The target is a bacterial rubrerythrin diiron-binding domain-containing protein.

Target sequence, possibly a single domain: MGITFNADEIFEMAEEIERNGARFYREAAKKTDDEKTKQLLLDMAAMEDGHLHTFEQMRKELGPKDKAQMVFDPDNESALYLQTMADGRGYEGKVSPTEKLTGKETPQEILKIAVDAEKNSVVFYVGLKDLVPAKAGKDKVENIIREEMGHIANLNKELAALK

Starting nanobody, numbered sequentially along the chain: QVQLVESGGGLVQPGGSLRLSCAASGIDKNIFFAGWYRQAPGKQRELVARSRRTLPDLYADSVKGRFTISRDNDKSTVYLQMNSLKPEDTAVYYCNIFSWGPDAWGFESSWGQGTQVTVSS

All structures and binding effects here are computed rather than measured, and may be mistaken.

Round 1. How does Arg52→His, in the nanobody's CDR2, affect binding?

Result: It is predicted to bind worse. Arg52 lies against the target's Glu9 and forms a salt bridge with it. Histidine is shorter and mostly uncharged, so it probably cannot keep that pairing, though the variant cannot be placed reliably on the target. The starting design remains the running best.

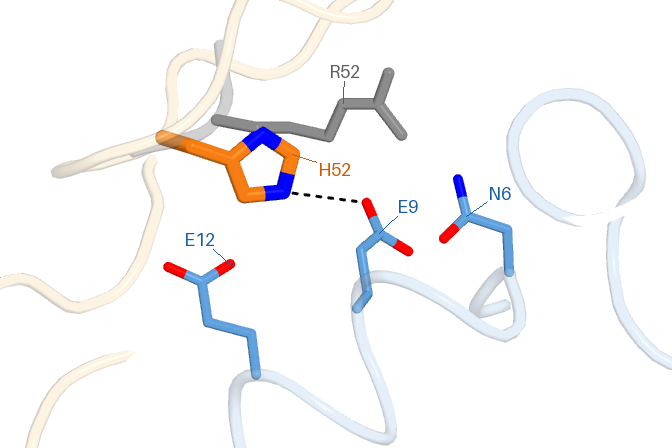
Arg52→His near the target's Asn6, Glu9 and Glu12, with the old side chain gray, the new one orange and target residues blue. Only one of the repeated predictions is pictured each time, with dashes for its possible hydrogen bonds; the discussion ignores those that don't recur across predictions.

Round 2. What does Thr54→Ile do in the same loop?

Result: The variant is expected to be a weaker binder. Thr54 touches the target's Glu12 and hydrogen-bonds to it. No dependable complex emerges, but isoleucine lacks a hydroxyl and would plausibly leave that acid facing a greasy side chain. Thr54 stays.

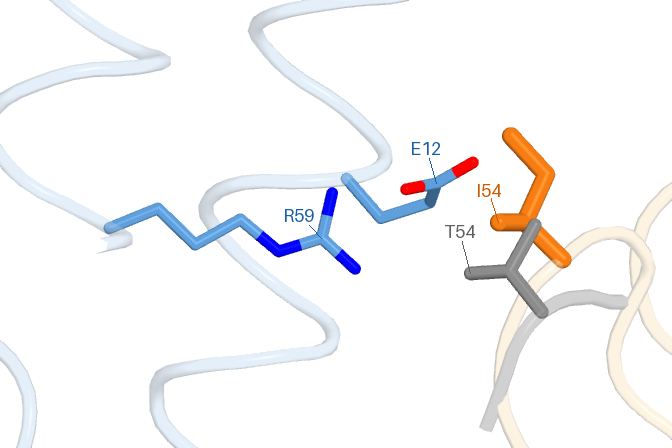
Thr54→Ile beside the target's Glu12 and Arg59.

Round 3. How does Phe32→Pro + Leu55→Phe, in CDR1 and CDR2, fare?

Result: The pair is predicted to be very damaging and is dropped. Phe32 covers Glu12, Met13 and Glu16 on a target helix, while Leu55 rests against the target's Asp8. Proline removes the aromatic ring and constrains the backbone, and phenylalanine adds bulk at 55. With the binding position uncertain, either could be responsible.

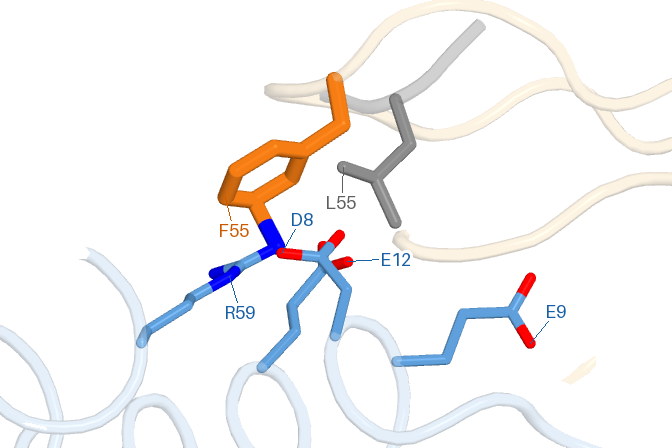
Leu55→Phe near the target's Asp8, Glu9, Glu12 and Arg59.

Round 4. What about Leu55→Phe + Ser109→Gly, the latter in CDR3?

Result: This is expected to reduce affinity sharply, and the starting design stands. Ser109 only grazes the target's Ile3, Ala86 and Asp87, and the variant has no trustworthy fit. The change shared with round 3 casts suspicion on a ring beside the target's Asp8, but glycine could also loosen CDR3.

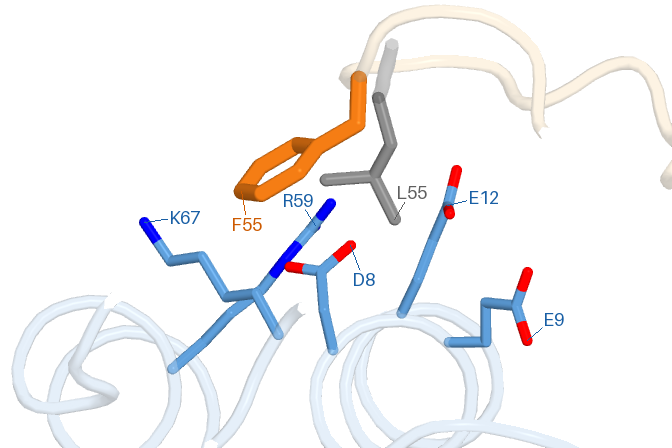
Leu55→Phe with the target's Asp8, Glu9, Glu12, Arg59 and Lys67.

Round 5. What follows from Gly101→Asn + Gly106→Phe, both in CDR3?

Result: The design is predicted to bind better and becomes the running best. Neither glycine makes lasting contact with the target, nor does Asn101, but Phe106 reaches the target's Ile17, Met85, Ala86 and Phe124. Covering this hydrophobic patch is a likely benefit, although the changes are not tested separately.

The nanobody also shifts. Its Leu55 gains the target's Glu12, its Trp105 trades the target's Asn20 and Tyr25 for Pro97, and its Ala104 loses a backbone hydrogen bond to Asn20.

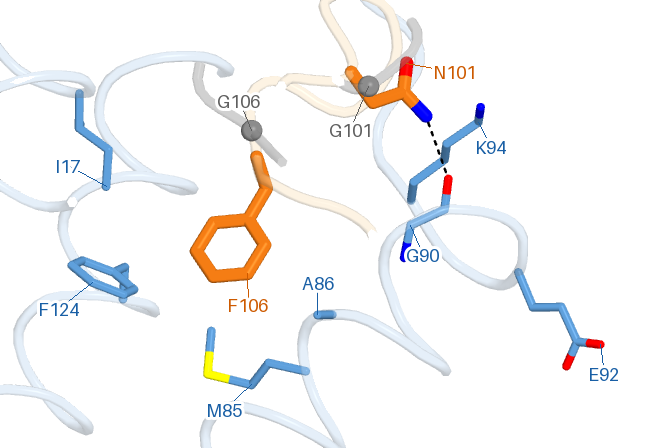
Gly101→Asn + Gly106→Phe, with target residues including Ile17, Met85, Ala86 and Phe124.

Round 6. How does Leu55→Lys + Phe107→Met, in CDR2 and CDR3, compare with the running best?

Result: A much weaker binder is expected, so neither change is kept. Leu55 touches the target's Asp8, Glu9 and Glu12, and Phe107 lies across its Met13, Glu16 and Ile17. Lysine might seem suited to the acids, and methionine is still hydrophobic, yet no convincing complex forms. Losing the flat ring at 107 is one possible cause.

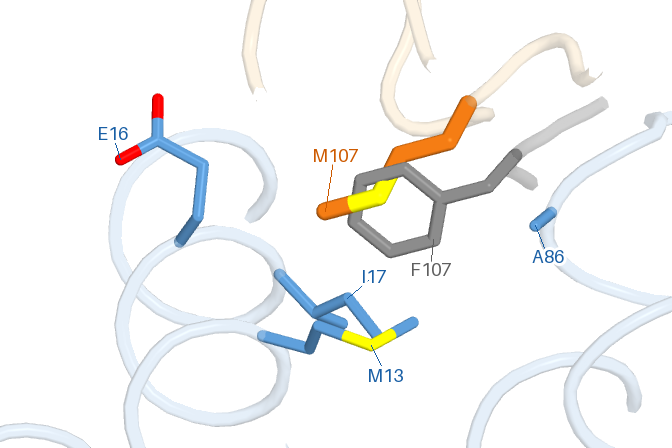
Phe107→Met beside the target's Met13, Glu16, Ile17 and Ala86.

Round 7. What is the effect of Ala104→Thr + Glu108→Ser in CDR3?

Result: The pair is predicted to be tolerated, with no clear gain, and is not carried forward. Ala104 skims the target's Arg89, Gly90 and Asn120, and Thr104 merely skims Ala117. Either residue at 108 only brushes the target's Ala86. Elsewhere, the binder's Thr54 gains contact with Glu12 while its Phe106 loses Ala86. Swapping such marginal contacts seems to matter little.

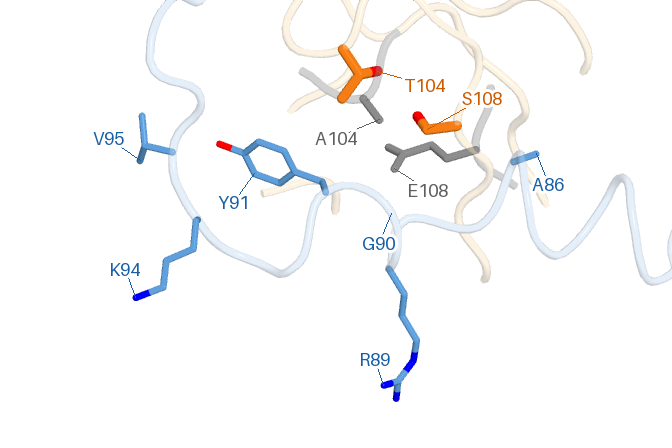
Ala104→Thr + Glu108→Ser, with target residues including Ala86, Arg89, Gly90 and Tyr91.

Round 8. What happens with Trp100→Leu in CDR3?

Result: The change is expected to enhance affinity and joins the running best. Tryptophan contacts the target's Ile17 and Asn20; leucine keeps both and adds Glu16. The smaller side chain may let the loop settle more snugly against this helix.

As the nanobody shifts, its Pro102 backbone hydrogen-bonds to the target's Asn20, its Thr54 meets Glu12, and its Trp105 regains Tyr25 while leaving Pro97. The binder's Arg45 and Leu55 lose the target's Met1 and Glu12, respectively.

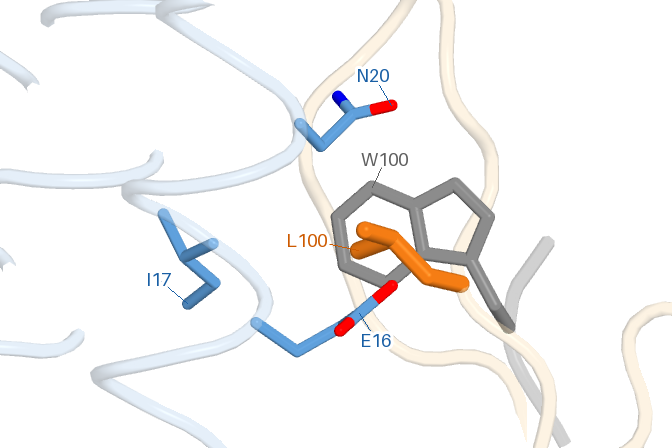
Trp100→Leu beside the target's Glu16, Ile17 and Asn20.

Round 9. How does Leu55→Arg + Phe107→Tyr fare?

Result: It is predicted to bind far worse and is discarded. Arg55 forms a salt bridge with the target's Asp8, but gives up leucine's contact with Glu9 and approaches the like-charged Arg59 and Lys67. Tyr107 hydrogen-bonds to the backbone of the target's Met13 and reaches Phe124, but loses Glu16 and Met85.

The binder's Trp105 gains the target's Asn20, while Leu100 leaves Ile17 and Asn20, and Thr54 loses its backbone hydrogen bond to Glu12. Repulsion and disturbed packing may together outweigh the new polar bonds.

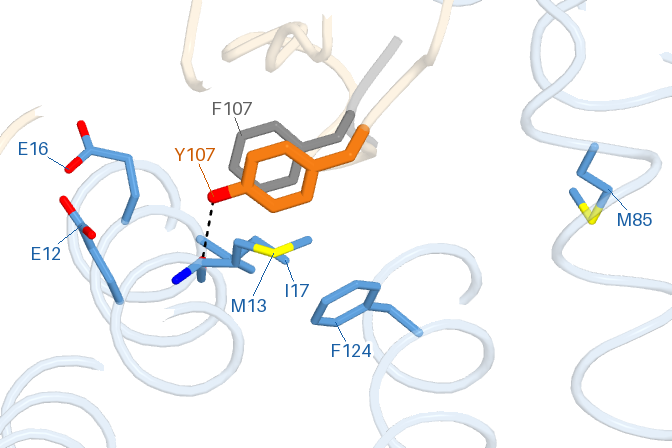
Phe107→Tyr with target residues including Met13, Glu16, Ile17, Met85 and Phe124.

Round 10. What does Phe32→Leu + Phe107→Leu do?

Result: This is expected to reduce affinity, and both phenylalanines stay. Leu32 keeps the target's Met13 and Glu16 but loses Glu12. Leu107 keeps Met13 and picks up Phe124, but loses Glu16, Ile17 and Met85. The binder's Thr54 also loses its backbone hydrogen bond to Glu12. The leucines appear to cover less of the helix than the rings do.

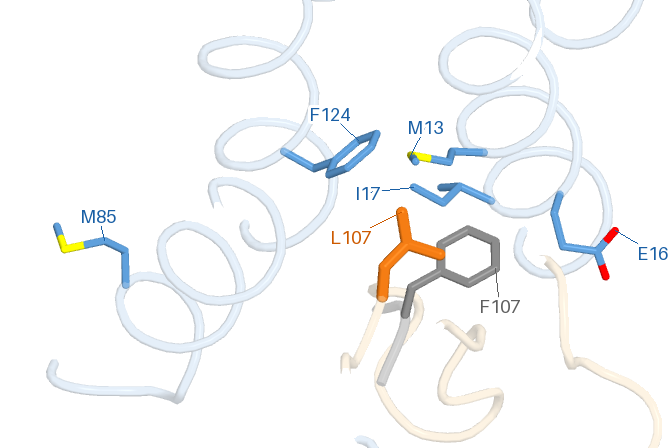
Phe107→Leu near the target's Met13, Glu16, Ile17, Met85 and Phe124.

Round 11. What comes of Arg50→Tyr + Phe107→Val, in CDR2 and CDR3?

Result: The pair is predicted to be severely damaging and is set aside. Arg50 hydrogen-bonds to the backbone of the target's Thr4, lies against Phe5 and forms a salt bridge with Glu9. Tyrosine lacks that charge, and valine is probably too short to cover Phe107's patch. Both are plausible costs, but the variant's placement is too uncertain to check.

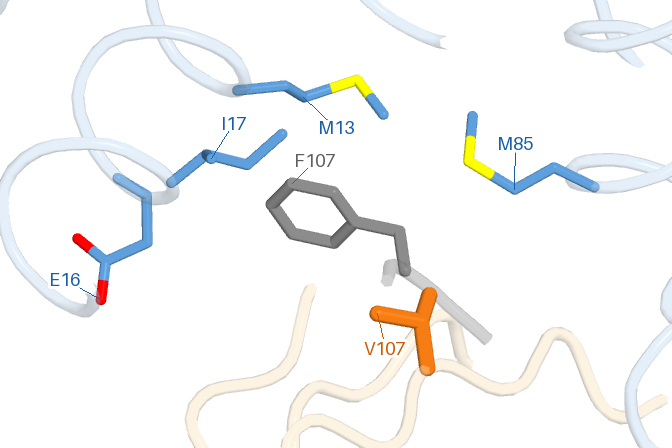
Phe107→Val, overlaid on the earlier design's pose, with the target's Met13, Glu16, Ile17 and Met85.

Round 12. How does Asn96→Ser, at the base of CDR3, affect binding?

Result: A weaker binder is expected, so Asn96 is retained. Asparagine lightly touches the target's Ile3 and Ala86, and serine only Ile3, which explains little. Farther away, the binder's Leu55 loses the target's Glu9, Leu100 loses Ile17, and Pro102 loses its backbone hydrogen bond to Asn20. Asn96 may help hold the loop in shape.

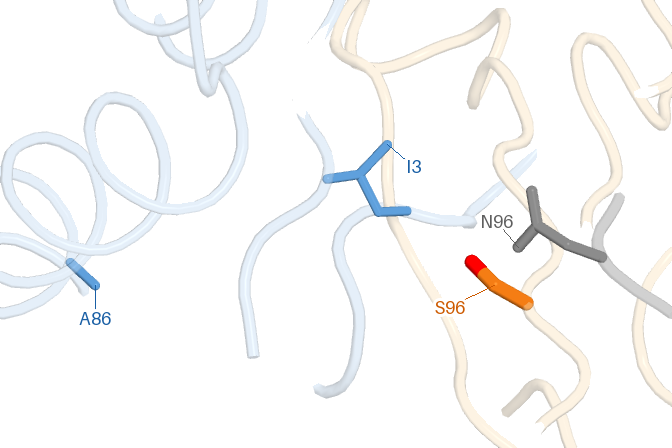
Asn96→Ser near the target's Ile3 and Ala86.

Round 13. What does Phe107→Leu do on its own?

Result: It is predicted to bind much worse and yields no reliable complex, so Phe107 stays. This isolates position 107, suggesting that hydrophobicity alone cannot replace the ring spanning the target's Met13, Glu16, Ile17 and Met85. The contacts do not explain why the loss is milder alongside Phe32→Leu in round 10.

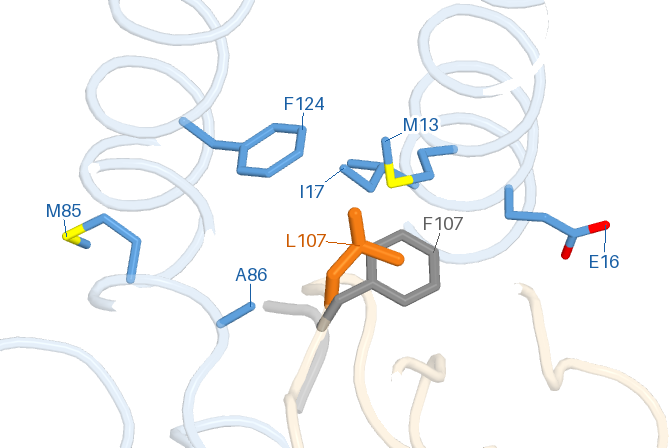
Phe107→Leu with target residues including Met13, Ile17, Met85 and Ala86.

Round 14. What is the effect of Arg52→Pro in CDR2?

Result: Affinity is expected to fall steeply, and the running best is unchanged. The variant cannot be positioned with any certainty. Like histidine, proline presumably forfeits the salt bridge to the target's Glu9, and it may distort the loop backbone as well.

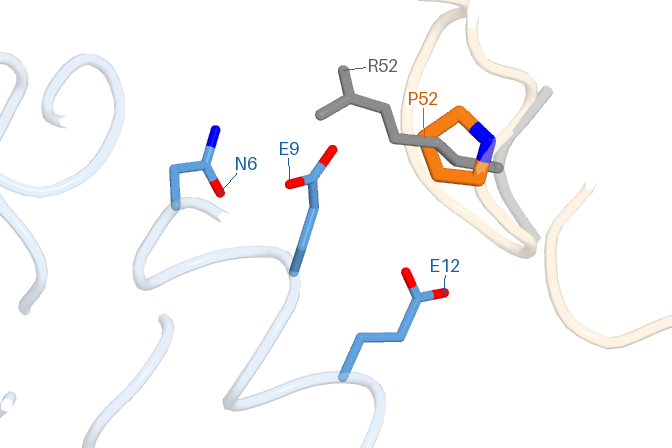
Arg52→Pro, overlaid on the earlier design's pose, with the target's Asn6, Glu9 and Glu12.

Round 15. How does Asp103→Thr + Ala104→Arg, in CDR3, fare?

Result: The pair is predicted to be advantageous and enters the running best. Asp103 only skirts several target residues, including Lys100, whereas Thr103 rests against that lysine. Arg104 keeps alanine's backbone hydrogen bond to the target's Asn120 and extends to Tyr91 and Pro97. Arginine's long chain and flat tip suit such ring surfaces. The added contact with target loops probably helps, though neither change can be credited alone.

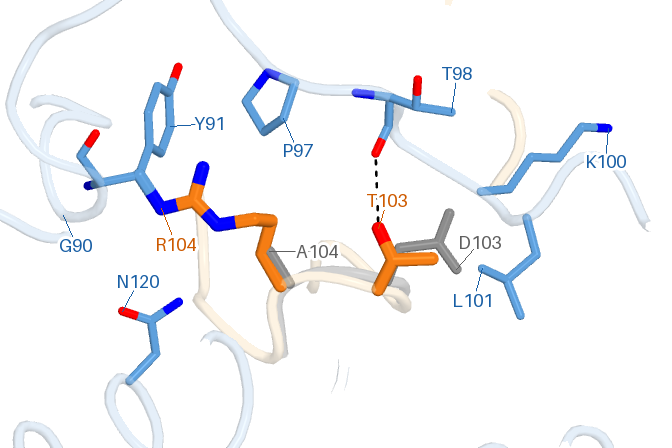
Asp103→Thr + Ala104→Arg, with target residues including Tyr91, Pro97, Lys100 and Asn120.

Round 16. What about Gly26→Glu + Arg53→Lys, in CDR1 and CDR2?

Result: Predicted binding is about the same, and the changes are not adopted. Position 26 makes no lasting target contact either way. Lys53 reproduces arginine's salt bridge to the target's Glu16 and its closeness to the like-charged Arg19, so either base seems to serve. The binder's Arg104 loses the target's Pro97 with little apparent cost.

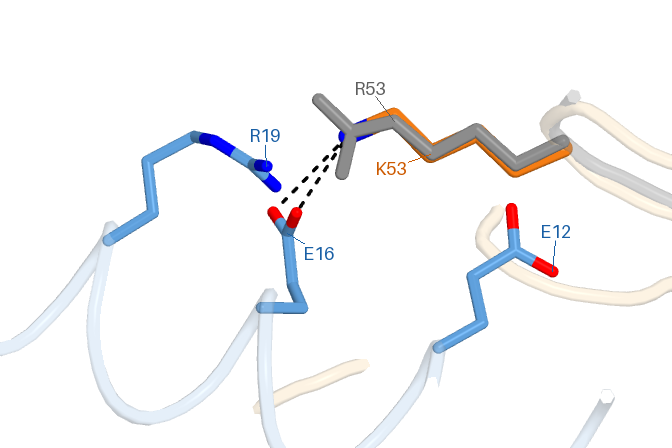
Arg53→Lys near the target's Glu12, Glu16 and Arg19.

Round 17. What happens with Leu55→Ala in CDR2?

Result: The change is predicted to be tolerated but brings no clear benefit, so Leu55 stays. Leucine lies against the target's Asp8 and Glu9, while alanine only grazes Asp8, Glu12 and Arg59. Other binder residues may compensate: Phe33 reaches Glu12, Arg50 closes on Glu9, and Arg53 gains a backbone hydrogen bond to Glu12, although Phe106 loses Met85. Leucine's bulk appears dispensable.

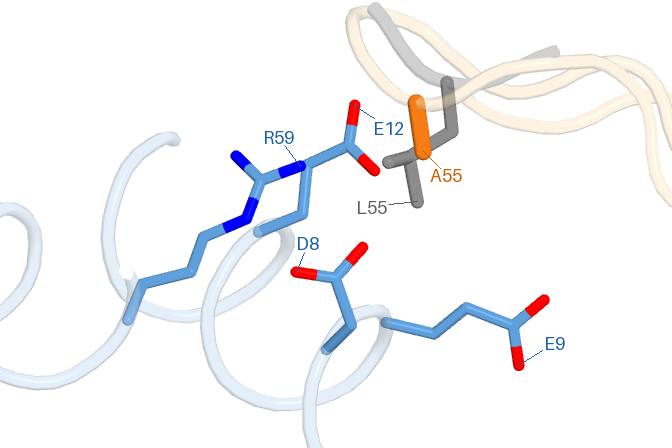
Leu55→Ala near the target's Asp8, Glu9, Glu12 and Arg59.

The overall best is the round 15 design, carrying Trp100→Leu + Gly101→Asn + Asp103→Thr + Ala104→Arg + Gly106→Phe. It is predicted to bind far better than the starting nanobody, with a confidently modelled interface.

Its sequence: QVQLVESGGGLVQPGGSLRLSCAASGIDKNIFFAGWYRQAPGKQRELVARSRRTLPDLYADSVKGRFTISRDNDKSTVYLQMNSLKPEDTAVYYCNIFSLNPTRWFFESSWGQGTQVTVSS

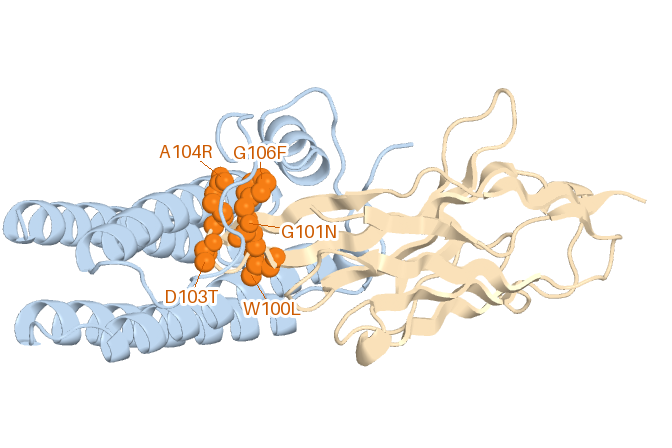
The whole final complex, with the target pale blue, the binder pale orange and side chains that differ from the start as orange spheres.

For this target, the predictions favor a binder that pairs with its acids and covers the hydrophobic surface beside them. In CDR2, that means Arg50 and Arg52 facing the target's Glu9, arginine or lysine at 53 facing Glu16, and Thr54 hydrogen-bonding to Glu12 and Arg59. The binder's Phe32, Phe33, Phe98 and Phe107 gather around the target's Met13, with the strongest evidence for keeping Phe107. Its Trp105, never varied, lies against the target's Gly21, Phe24, Tyr25, Ala117 and Glu118.

Elsewhere in CDR3, the predictions favor leucine over tryptophan at 100. They also favor Asn101 together with Phe106, whose ring ends up against the target's Met85 and Asn120, and Thr103 together with Arg104, which reach the target's Lys100, Tyr91 and Pro97.

They argue against replacing the binder's Phe107, removing the charge at 52 or the hydroxyl at 54, and shortening Asn96. Leucine or alanine suits position 55, while aromatic or basic residues there appear only in pairs predicted to bind far worse and are best treated with caution.